# Replacements in a nanobody directed at Cas2

The target was the CRISPR-associated endoribonuclease Cas2 from Bacillota.

Target sequence: MSGKMKYYLVCYDIREPKRWKKCFRLMKGYGERIQYSVFQCYLSERAMAQLRWELAKILSKEDSLLIAPIYAPDQNKIIQWNMSAEWSPDRERFKTL

Starting nanobody, numbered sequentially along the chain: QVQLQESGGGLVQAGGSLRLSCAASGSDVEDYYVGWYRQAPGKEREFVAAIGIIGDTNYADSVKGRFTISRDNAKNTVYLQMNSLKPEDTAVYYCAVRRNPFAEPIYWGQGTQVTVSS

Modelled complex:
Amino acid sequence: MSGKMKYYLVCYDIREPKRWKKCFRLMKGYGERIQYSVFQCYLSERAMAQLRWELAKILSKEDSLLIAPIYAPDQNKIIQWNMSAEWSPDRERFKTL
Amino acid sequence: QVQLQESGGGLVQAGGSLRLSCAASGSDVEDYYVGWYRQAPGKEREFVAAIGIIGDTNYADSVKGRFTISRDNAKNTVYLQMNSLKPEDTAVYYCAVRRNPFAEPIYWGQGTQVTVSS
Repeated sequence: MSGKMKYYLVCYDIREPKRWKKCFRLMKGYGERIQYSVFQCYLSERAMAQLRWELAKILSKEDSLLIAPIYAPDQNKIIQWNMSAEWSPDRERFKTL
Repeated sequence: QVQLQESGGGLVQAGGSLRLSCAASGSDVEDYYVGWYRQAPGKEREFVAAIGIIGDTNYADSVKGRFTISRDNAKNTVYLQMNSLKPEDTAVYYCAVRRNPFAEPIYWGQGTQVTVSS
């Protein structure tokens, strides 16, 4: 049974290059990159819990992580300027995940 | 874009062992959750084992303790070591990749037949 899907903004700051690369590989499996270390995710609570568990195995005490759930109707209010890739409410971008 | 090729199947006596290989091209296996699945005649395809990006492993209850999944990043290959084989393990074994444990498989191999005689 799939759980209710939610949008998440995931941001990280990782100083060590090998950990950064591993985190990047992991995050590409869970979402779409919209900036260097910023991802849009569309995940069930169970999938987010798994992602958090995996991130905990990569991250070190000098790293930082921010995960914010985004209320779906508020997506139209997100202000974007000169993004590498934009935040989009279009769920088609997540169907291959 | 990712091509997967299974090998190592065959005929084996009950209690025997086989090692399956899933060789990948077009992308690195370490970028994916790689799984083994099997389908016996007249049955639905079922999960067997998987290895994740961080090296974590998961097994179906029916194979725990008998099967071991592993990954060799240098050879871009995932293995399934199958020990203490039973006739019930007879099936076509497929490898597949997915982006995360909750996503649907994206690419499938062609399959390799495993037959366990009593």

All structures and binding outcomes were computed, and none was measured experimentally.

## Y33N, I54S and P101L

In the starting design, the initial reference, binder Tyr33 hydrogen-bonded to target Glu54. Binder Ile54 packed against target Glu54, Lys57 and Ile58, and binder Pro101 against target Gln50. With Y33N, I54S and P101L, the reference was predicted to remain by far the better binder. The variant could not be placed reliably, perhaps because shorter polar side chains at 33 and 54 covered less of the target helix.

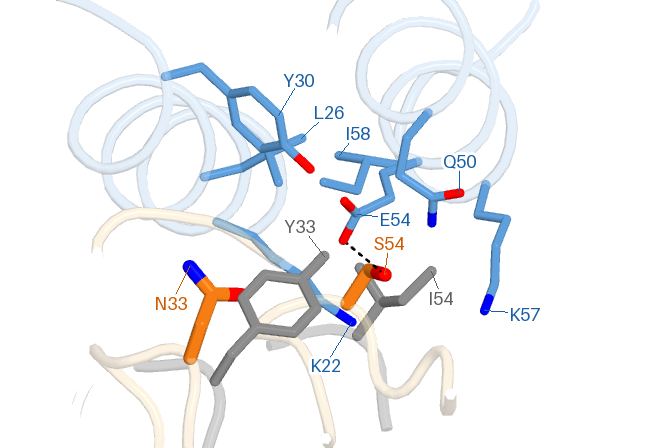
I54S and Y33N near target Glu54, Lys57 and Ile58, with old side chains gray, new ones orange and target residues blue. Each close-up shows one of several predicted models, with close polar atoms joined by dashes; some don't hold up in repeat predictions, and the text doesn't count them.

## R99V, N100F and F102G

In CDR3, Arg99 lay against target Gly29 and Leu97, while Asn100 hydrogen-bonded to the target's Gly29 backbone and touched its Tyr30. Binder Phe102 covered target Arg46, Ala47 and Gln50. The predicted verdict on binding was strongly unfavorable. No dependable pose emerged, plausibly because the loop lost polar groups and glycine left the Phe102 site empty.

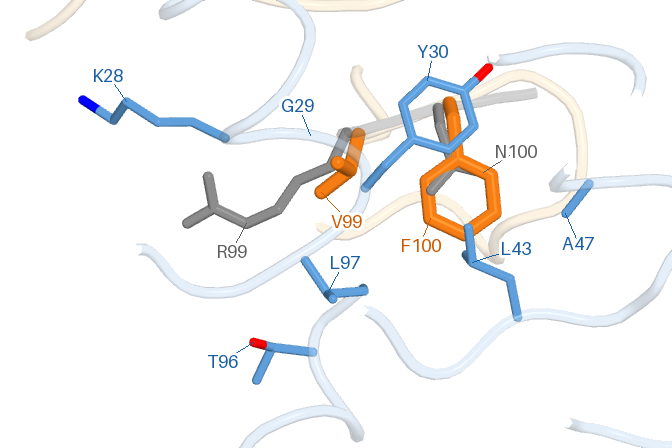
R99V and N100F overlaid on the reference pose, near target Gly29, Tyr30 and Leu97.

## D31G, R99D and P101V

Asp31 in CDR1 formed a salt bridge with target Arg25, while binder Arg99 and Pro101 touched target Gly29, Leu97 and Gln50 between them. In silico, the replacements lowered affinity sharply. The binding geometry was unresolved. Removing one charge and reversing another may have spoiled the electrostatic match.

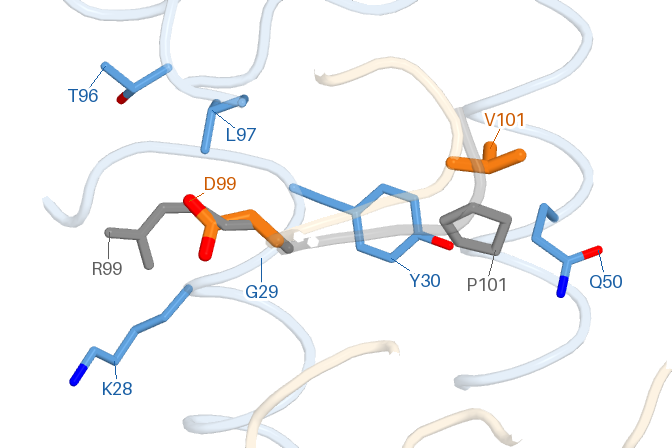
R99D and P101V overlaid on the reference pose, near target Gly29, Gln50 and Leu97.

## D31L, R99S and F102M

This trial replaced binder Asp31, the partner of target Arg25, along with Arg99 on target Gly29 and Leu97 and Phe102 on target Arg46, Ala47 and Gln50. The modelled comparison gave the reference a large advantage in binding. The variant had no trustworthy pose. Leucine cannot form a salt bridge and serine lacks arginine's reach, so either loss could have contributed.

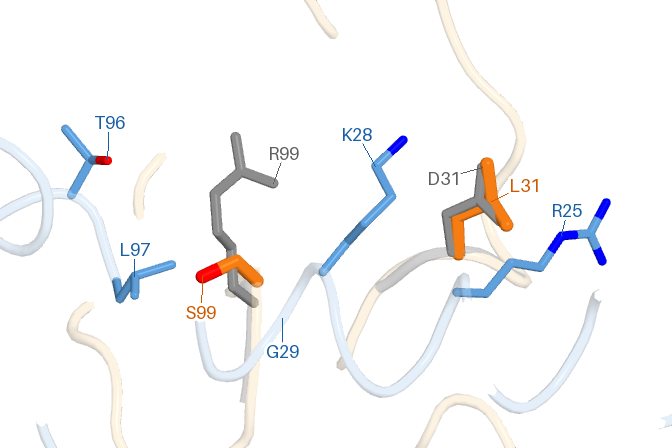
R99S and D31L overlaid on the reference pose, near target Arg25, Gly29 and Leu97.

## F102Y and P105Y

Binder Phe102 rested on target Arg46, Ala47 and Gln50, whereas Pro105, also in CDR3, made no steady contact. Predicted binding was up substantially, and the variant became the reference.

Tyr102 kept the same partners, and Tyr105 packed against target Leu97. Binder Tyr32 and Val97 also closed on that leucine, and binder Arg99 gained a salt bridge with target Glu32. Enclosure of the target's hydrophobic last residue was a plausible explanation, although the two replacements were not separated.

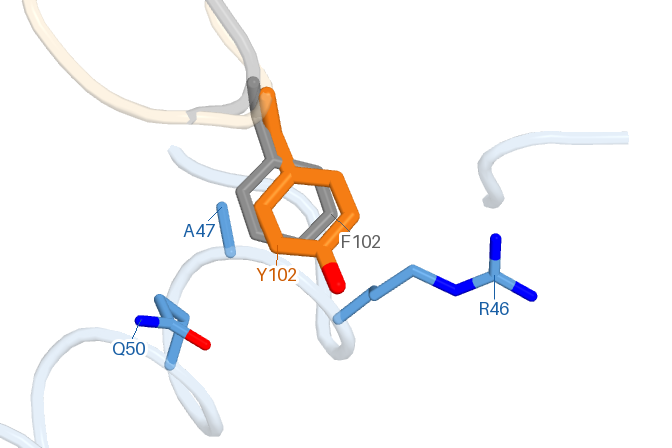
F102Y beside target Arg46, Ala47 and Gln50.

## R99T and Y102W

Binder Arg99 now hydrogen-bonded to the target backbone at Lys28, Gly31 and Thr96, besides pairing with Glu32 and packing on Gly29 and Leu97. Binder Tyr102 covered target Arg46, Ala47 and Gln50. The variant was expected to bind much worse than the reference, and its placement was uncertain. Threonine probably could not span the arginine's network, which left the effect of tryptophan unclear.

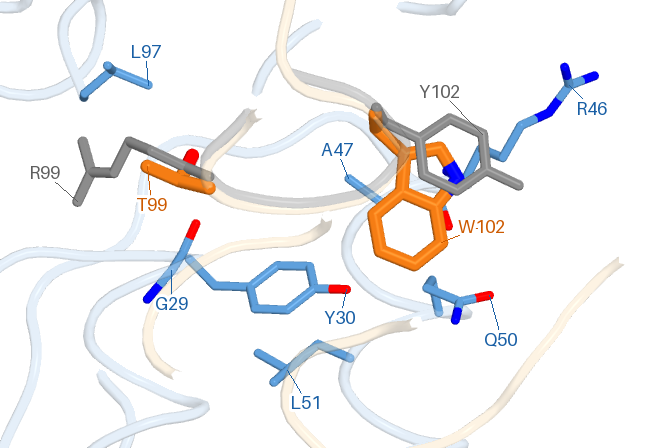
R99T and Y102W overlaid on the reference pose, near target Gly29, Arg46, Gln50 and Leu97.

## I54F, D56V and R99V

In CDR2, Ile54 packed on target Glu54, Lys57 and Ile58, and Asp56 touched target Trp53 close to the like charge of Glu54. Binder Arg99 held its backbone bonds and salt bridge. After these replacements, the reference was predicted to stay far ahead as a binder. No reliable complex was obtained. Any relief of repulsion at 56 was presumably outweighed by losing the arginine or adding bulk at 54.

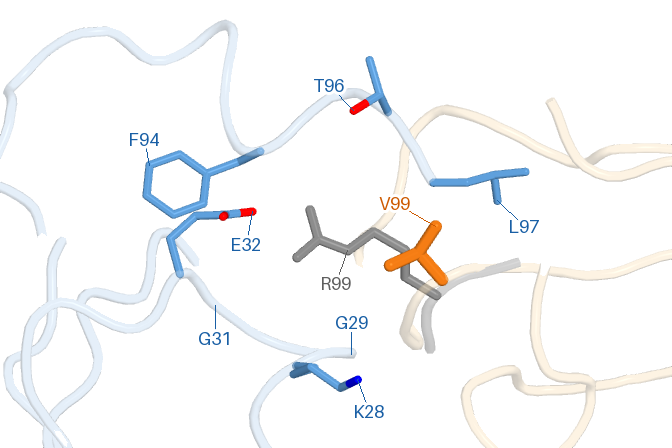
R99V overlaid on the reference pose, near target Lys28, Gly31, Glu32 and Thr96.

## E30D, D31W and R99T

Binder Glu30 and Asp31 both paired with target Arg25, Asp31 also reached target Lys28, and binder Arg99 paired with target Glu32. The computed binding verdict was heavily unfavorable. The pose was undetermined, possibly because all of these charge pairs were disturbed at once.

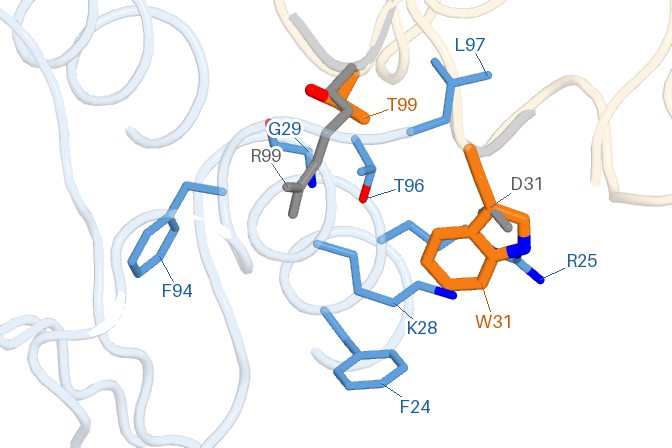
R99T and D31W overlaid on the reference pose, near target Arg25, Lys28 and Leu97.

## I54V and Y102F

Binder Ile54 touched target Glu54, Lys57 and Ile58, and binder Tyr102 touched target Arg46, Ala47 and Gln50. In silico, these conservative replacements reduced affinity greatly.

Both new residues kept the same partners. Elsewhere, binder Tyr32 and Val97 left target Leu97, and binder Arg99 lost its bond to the target's Lys28 backbone. Removing a methyl and a hydroxyl may have shifted how the binder sat, but the local contacts did not explain so large an effect.

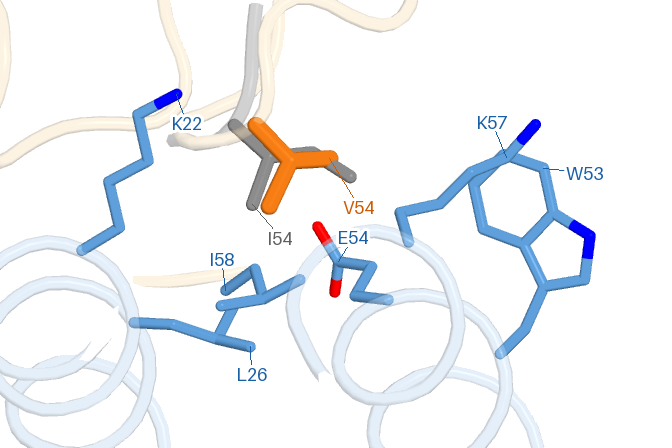
I54V beside target Glu54, Lys57 and Ile58.

## V34T, I53V and D56N

Binder Val34 had no steady contact, Ile53 packed on target Arg25 and Leu26, and Asp56 lay on target Trp53 near the acidic Glu54. The predicted advantage in binding went to the variant, which became the reference.

Thr34 remained without steady contact, and Val53 kept its partners. Asn56 stayed on target Trp53 and hydrogen-bonded to Glu54, while binder Arg99 added a bond to the target's Arg93 backbone. Exchanging repulsion for a hydrogen bond was the likeliest benefit, though D56N was not tested alone.

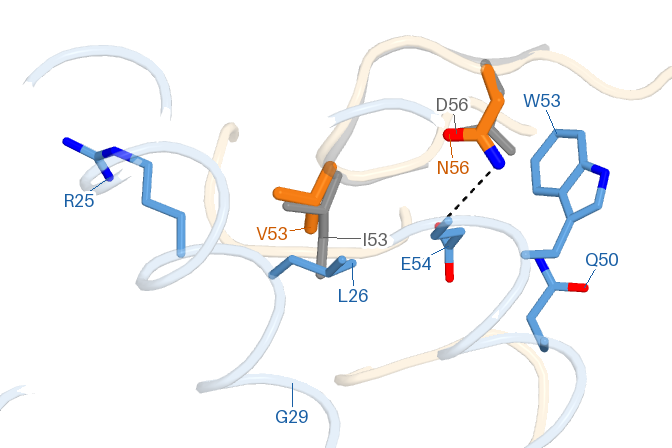
I53V and D56N near target Arg25, Leu26, Trp53 and Glu54.

## D31S, N56Y and Y102F

Binder Asp31 bridged target Arg25 and Lys28, Asn56 touched target Trp53 and bonded to Glu54, and Tyr102 covered target Arg46, Ala47 and Gln50. Predicted binding was down, and the reference was retained.

Ser31 only grazed the basic pair, and binder Asp28 lost its own salt bridge with target Arg25. Tyr56 kept the packing without the hydrogen bond, and Phe102 kept its partners. A new contact between binder Tyr107 and target Leu97 apparently did not offset the polar losses.

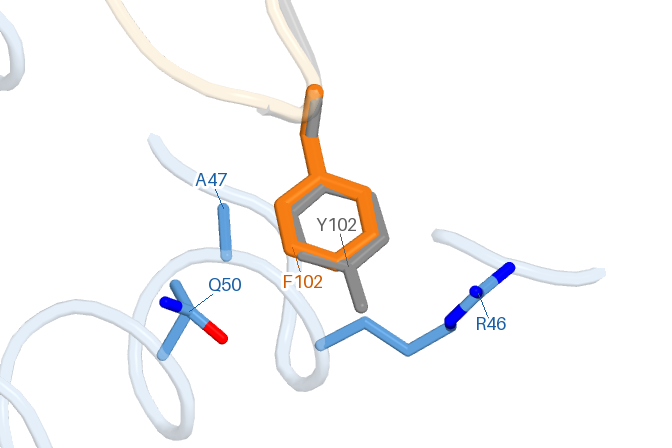
Y102F beside target Arg46, Ala47 and Gln50.

## Y32V, R99S and Y102F

Binder Tyr32 and Arg99 both packed on target Leu97, the arginine also maintaining its polar network, and binder Tyr102 lay on target Arg46, Ala47 and Gln50. The variant was expected to bind far less well than the reference. It could not be positioned with confidence, perhaps because smaller residues uncovered the leucine and gave up the backbone bonds.

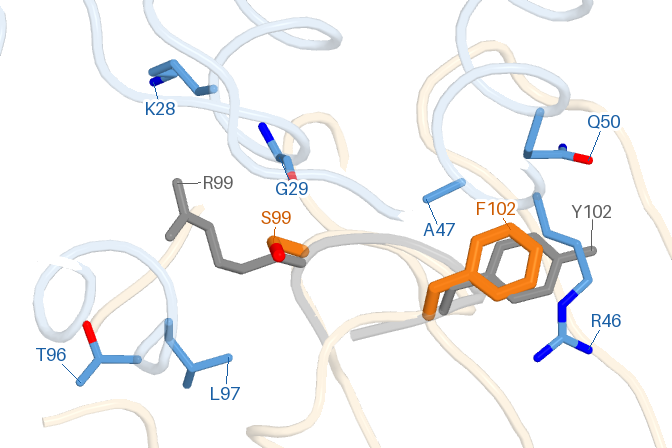
R99S and Y102F overlaid on the reference pose, near target Gly29, Arg46, Gln50 and Leu97.

## I54A, N56F and Y102F

Binder Ile54 touched target Leu26, Glu54, Lys57 and Ile58, Asn56 bonded to target Glu54, and Tyr102 covered target Arg46, Ala47 and Gln50. The reference was predicted to remain much the stronger binder. Although Arg99 was intact, the variant had no credible pose. Alanine probably underfilled its site, and phenylalanine at 56 could not donate a hydrogen bond.

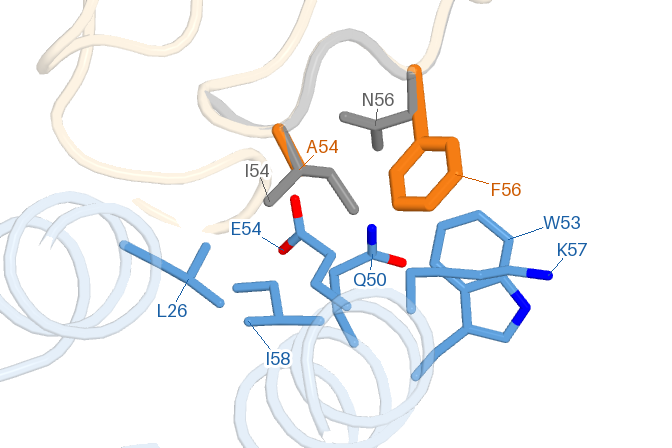
I54A and N56F overlaid on the reference pose, near target Leu26, Trp53, Glu54 and Ile58.

## D31Q, V53W and R99L

Binder Asp31 paired with target Arg25 and Lys28, Val53 sat on target Arg25 and Leu26, and Arg99 linked target Glu32 with the surrounding backbone. The modelled verdict on binding was decidedly unfavorable. No convincing arrangement was found. Both charges were removed, and tryptophan may have crowded a site that had held only aliphatic residues.

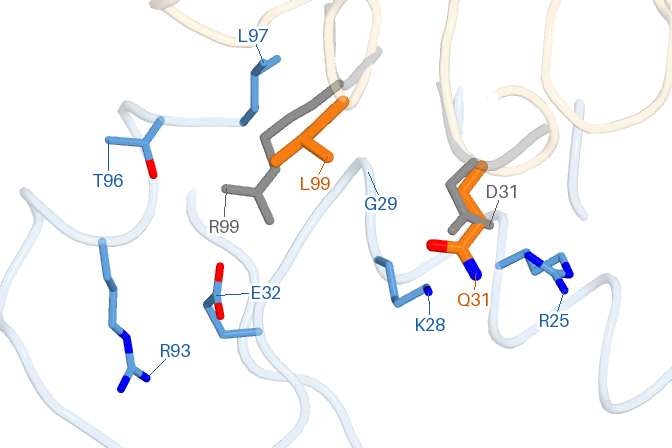
R99L and D31Q overlaid on the reference pose, near target Arg25, Lys28 and Glu32.

## Y32F and P101S

Binder Tyr32 packed on target Leu97, and binder Pro101 on target Gln50. In silico, the pair weakened affinity markedly.

Phe32 touched target Gly29 and Leu97, but Ser101 scarcely reached Gln50. Binder Tyr107 packed on target Leu97 and bonded to its backbone, while Tyr105 lost that contact and Arg99 lost its bond to target Arg93. Removing the rigid proline may have let CDR3 rearrange, although Y32F could also have contributed.

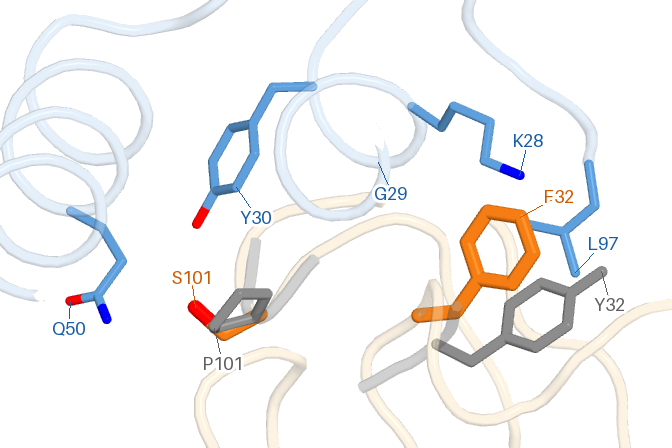
Y32F and P101S near target Gly29, Gln50 and Leu97.

## V53I, Y102L and Y105N

Binder Val53 touched target Arg25 and Leu26, Tyr102 covered target Arg46, Ala47 and Gln50, and Tyr105 packed on target Leu97. The computed binding comparison favored the reference by a wide margin.

Ile53 kept the same partners, Leu102 no longer reached Gln50, and Asn105 exchanged the leucine contact for a bond to the target's Lys95 backbone. Binder Tyr33 engaged target Glu54, but Tyr32 left target Leu97 and Ile54 left target Leu26 and Glu54. The new hydrogen bonds probably could not compensate for the lost packing.

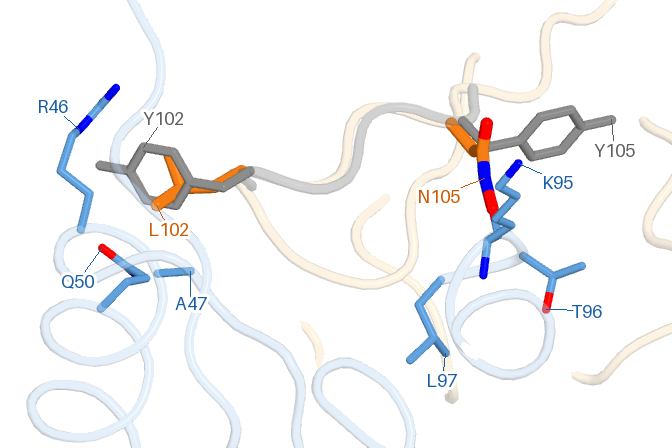
Y102L and Y105N near target Arg46, Gln50, Lys95 and Leu97.

## The resulting design and the target's preferences

The best design carried V34T, I53V, D56N, F102Y and P105Y. It had a confidently modelled interface and was predicted to bind far better than the starting nanobody.

Final sequence: QVQLQESGGGLVQAGGSLRLSCAASGSDVEDYYTGWYRQAPGKEREFVAAIGVIGNTNYADSVKGRFTISRDNAKNTVYLQMNSLKPEDTAVYYCAVRRNPYAEYIYWGQGTQVTVSS

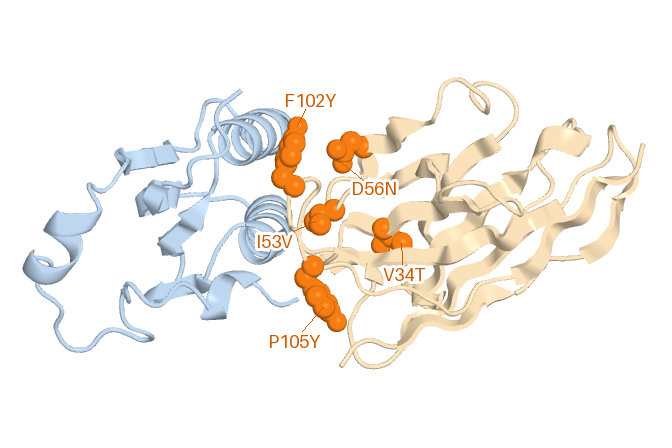
The final complex, with the target pale blue, the binder pale orange and side chains that differ from the start as orange spheres.

The predictions favored acidic residues at binder positions 28, 30 and 31, facing the basic patch of target Arg25 and Lys28. In CDR2, they favored valine or isoleucine at 53, isoleucine at 54, and a neutral hydrogen-bond donor at 56 opposite target Glu54.

In CDR3, Arg99 appeared central, pairing with target Glu32 and bonding to exposed backbone. Every variant without it lacked a reliable pose, although each also carried other replacements. The preferred loop kept Asn100 on the target's Gly29 backbone, Pro101 on target Gln50, and tyrosine at 102 over target Arg46, Ala47 and Gln50. Binder Tyr32, Val97 and Tyr105 enclosed target Leu97.

On this evidence, the predictions argued against replacing Arg99, neutralizing the CDR1 acidic patch, shrinking Ile54, placing an acid beside target Glu54, or giving up the proline and aromatic rings of CDR3.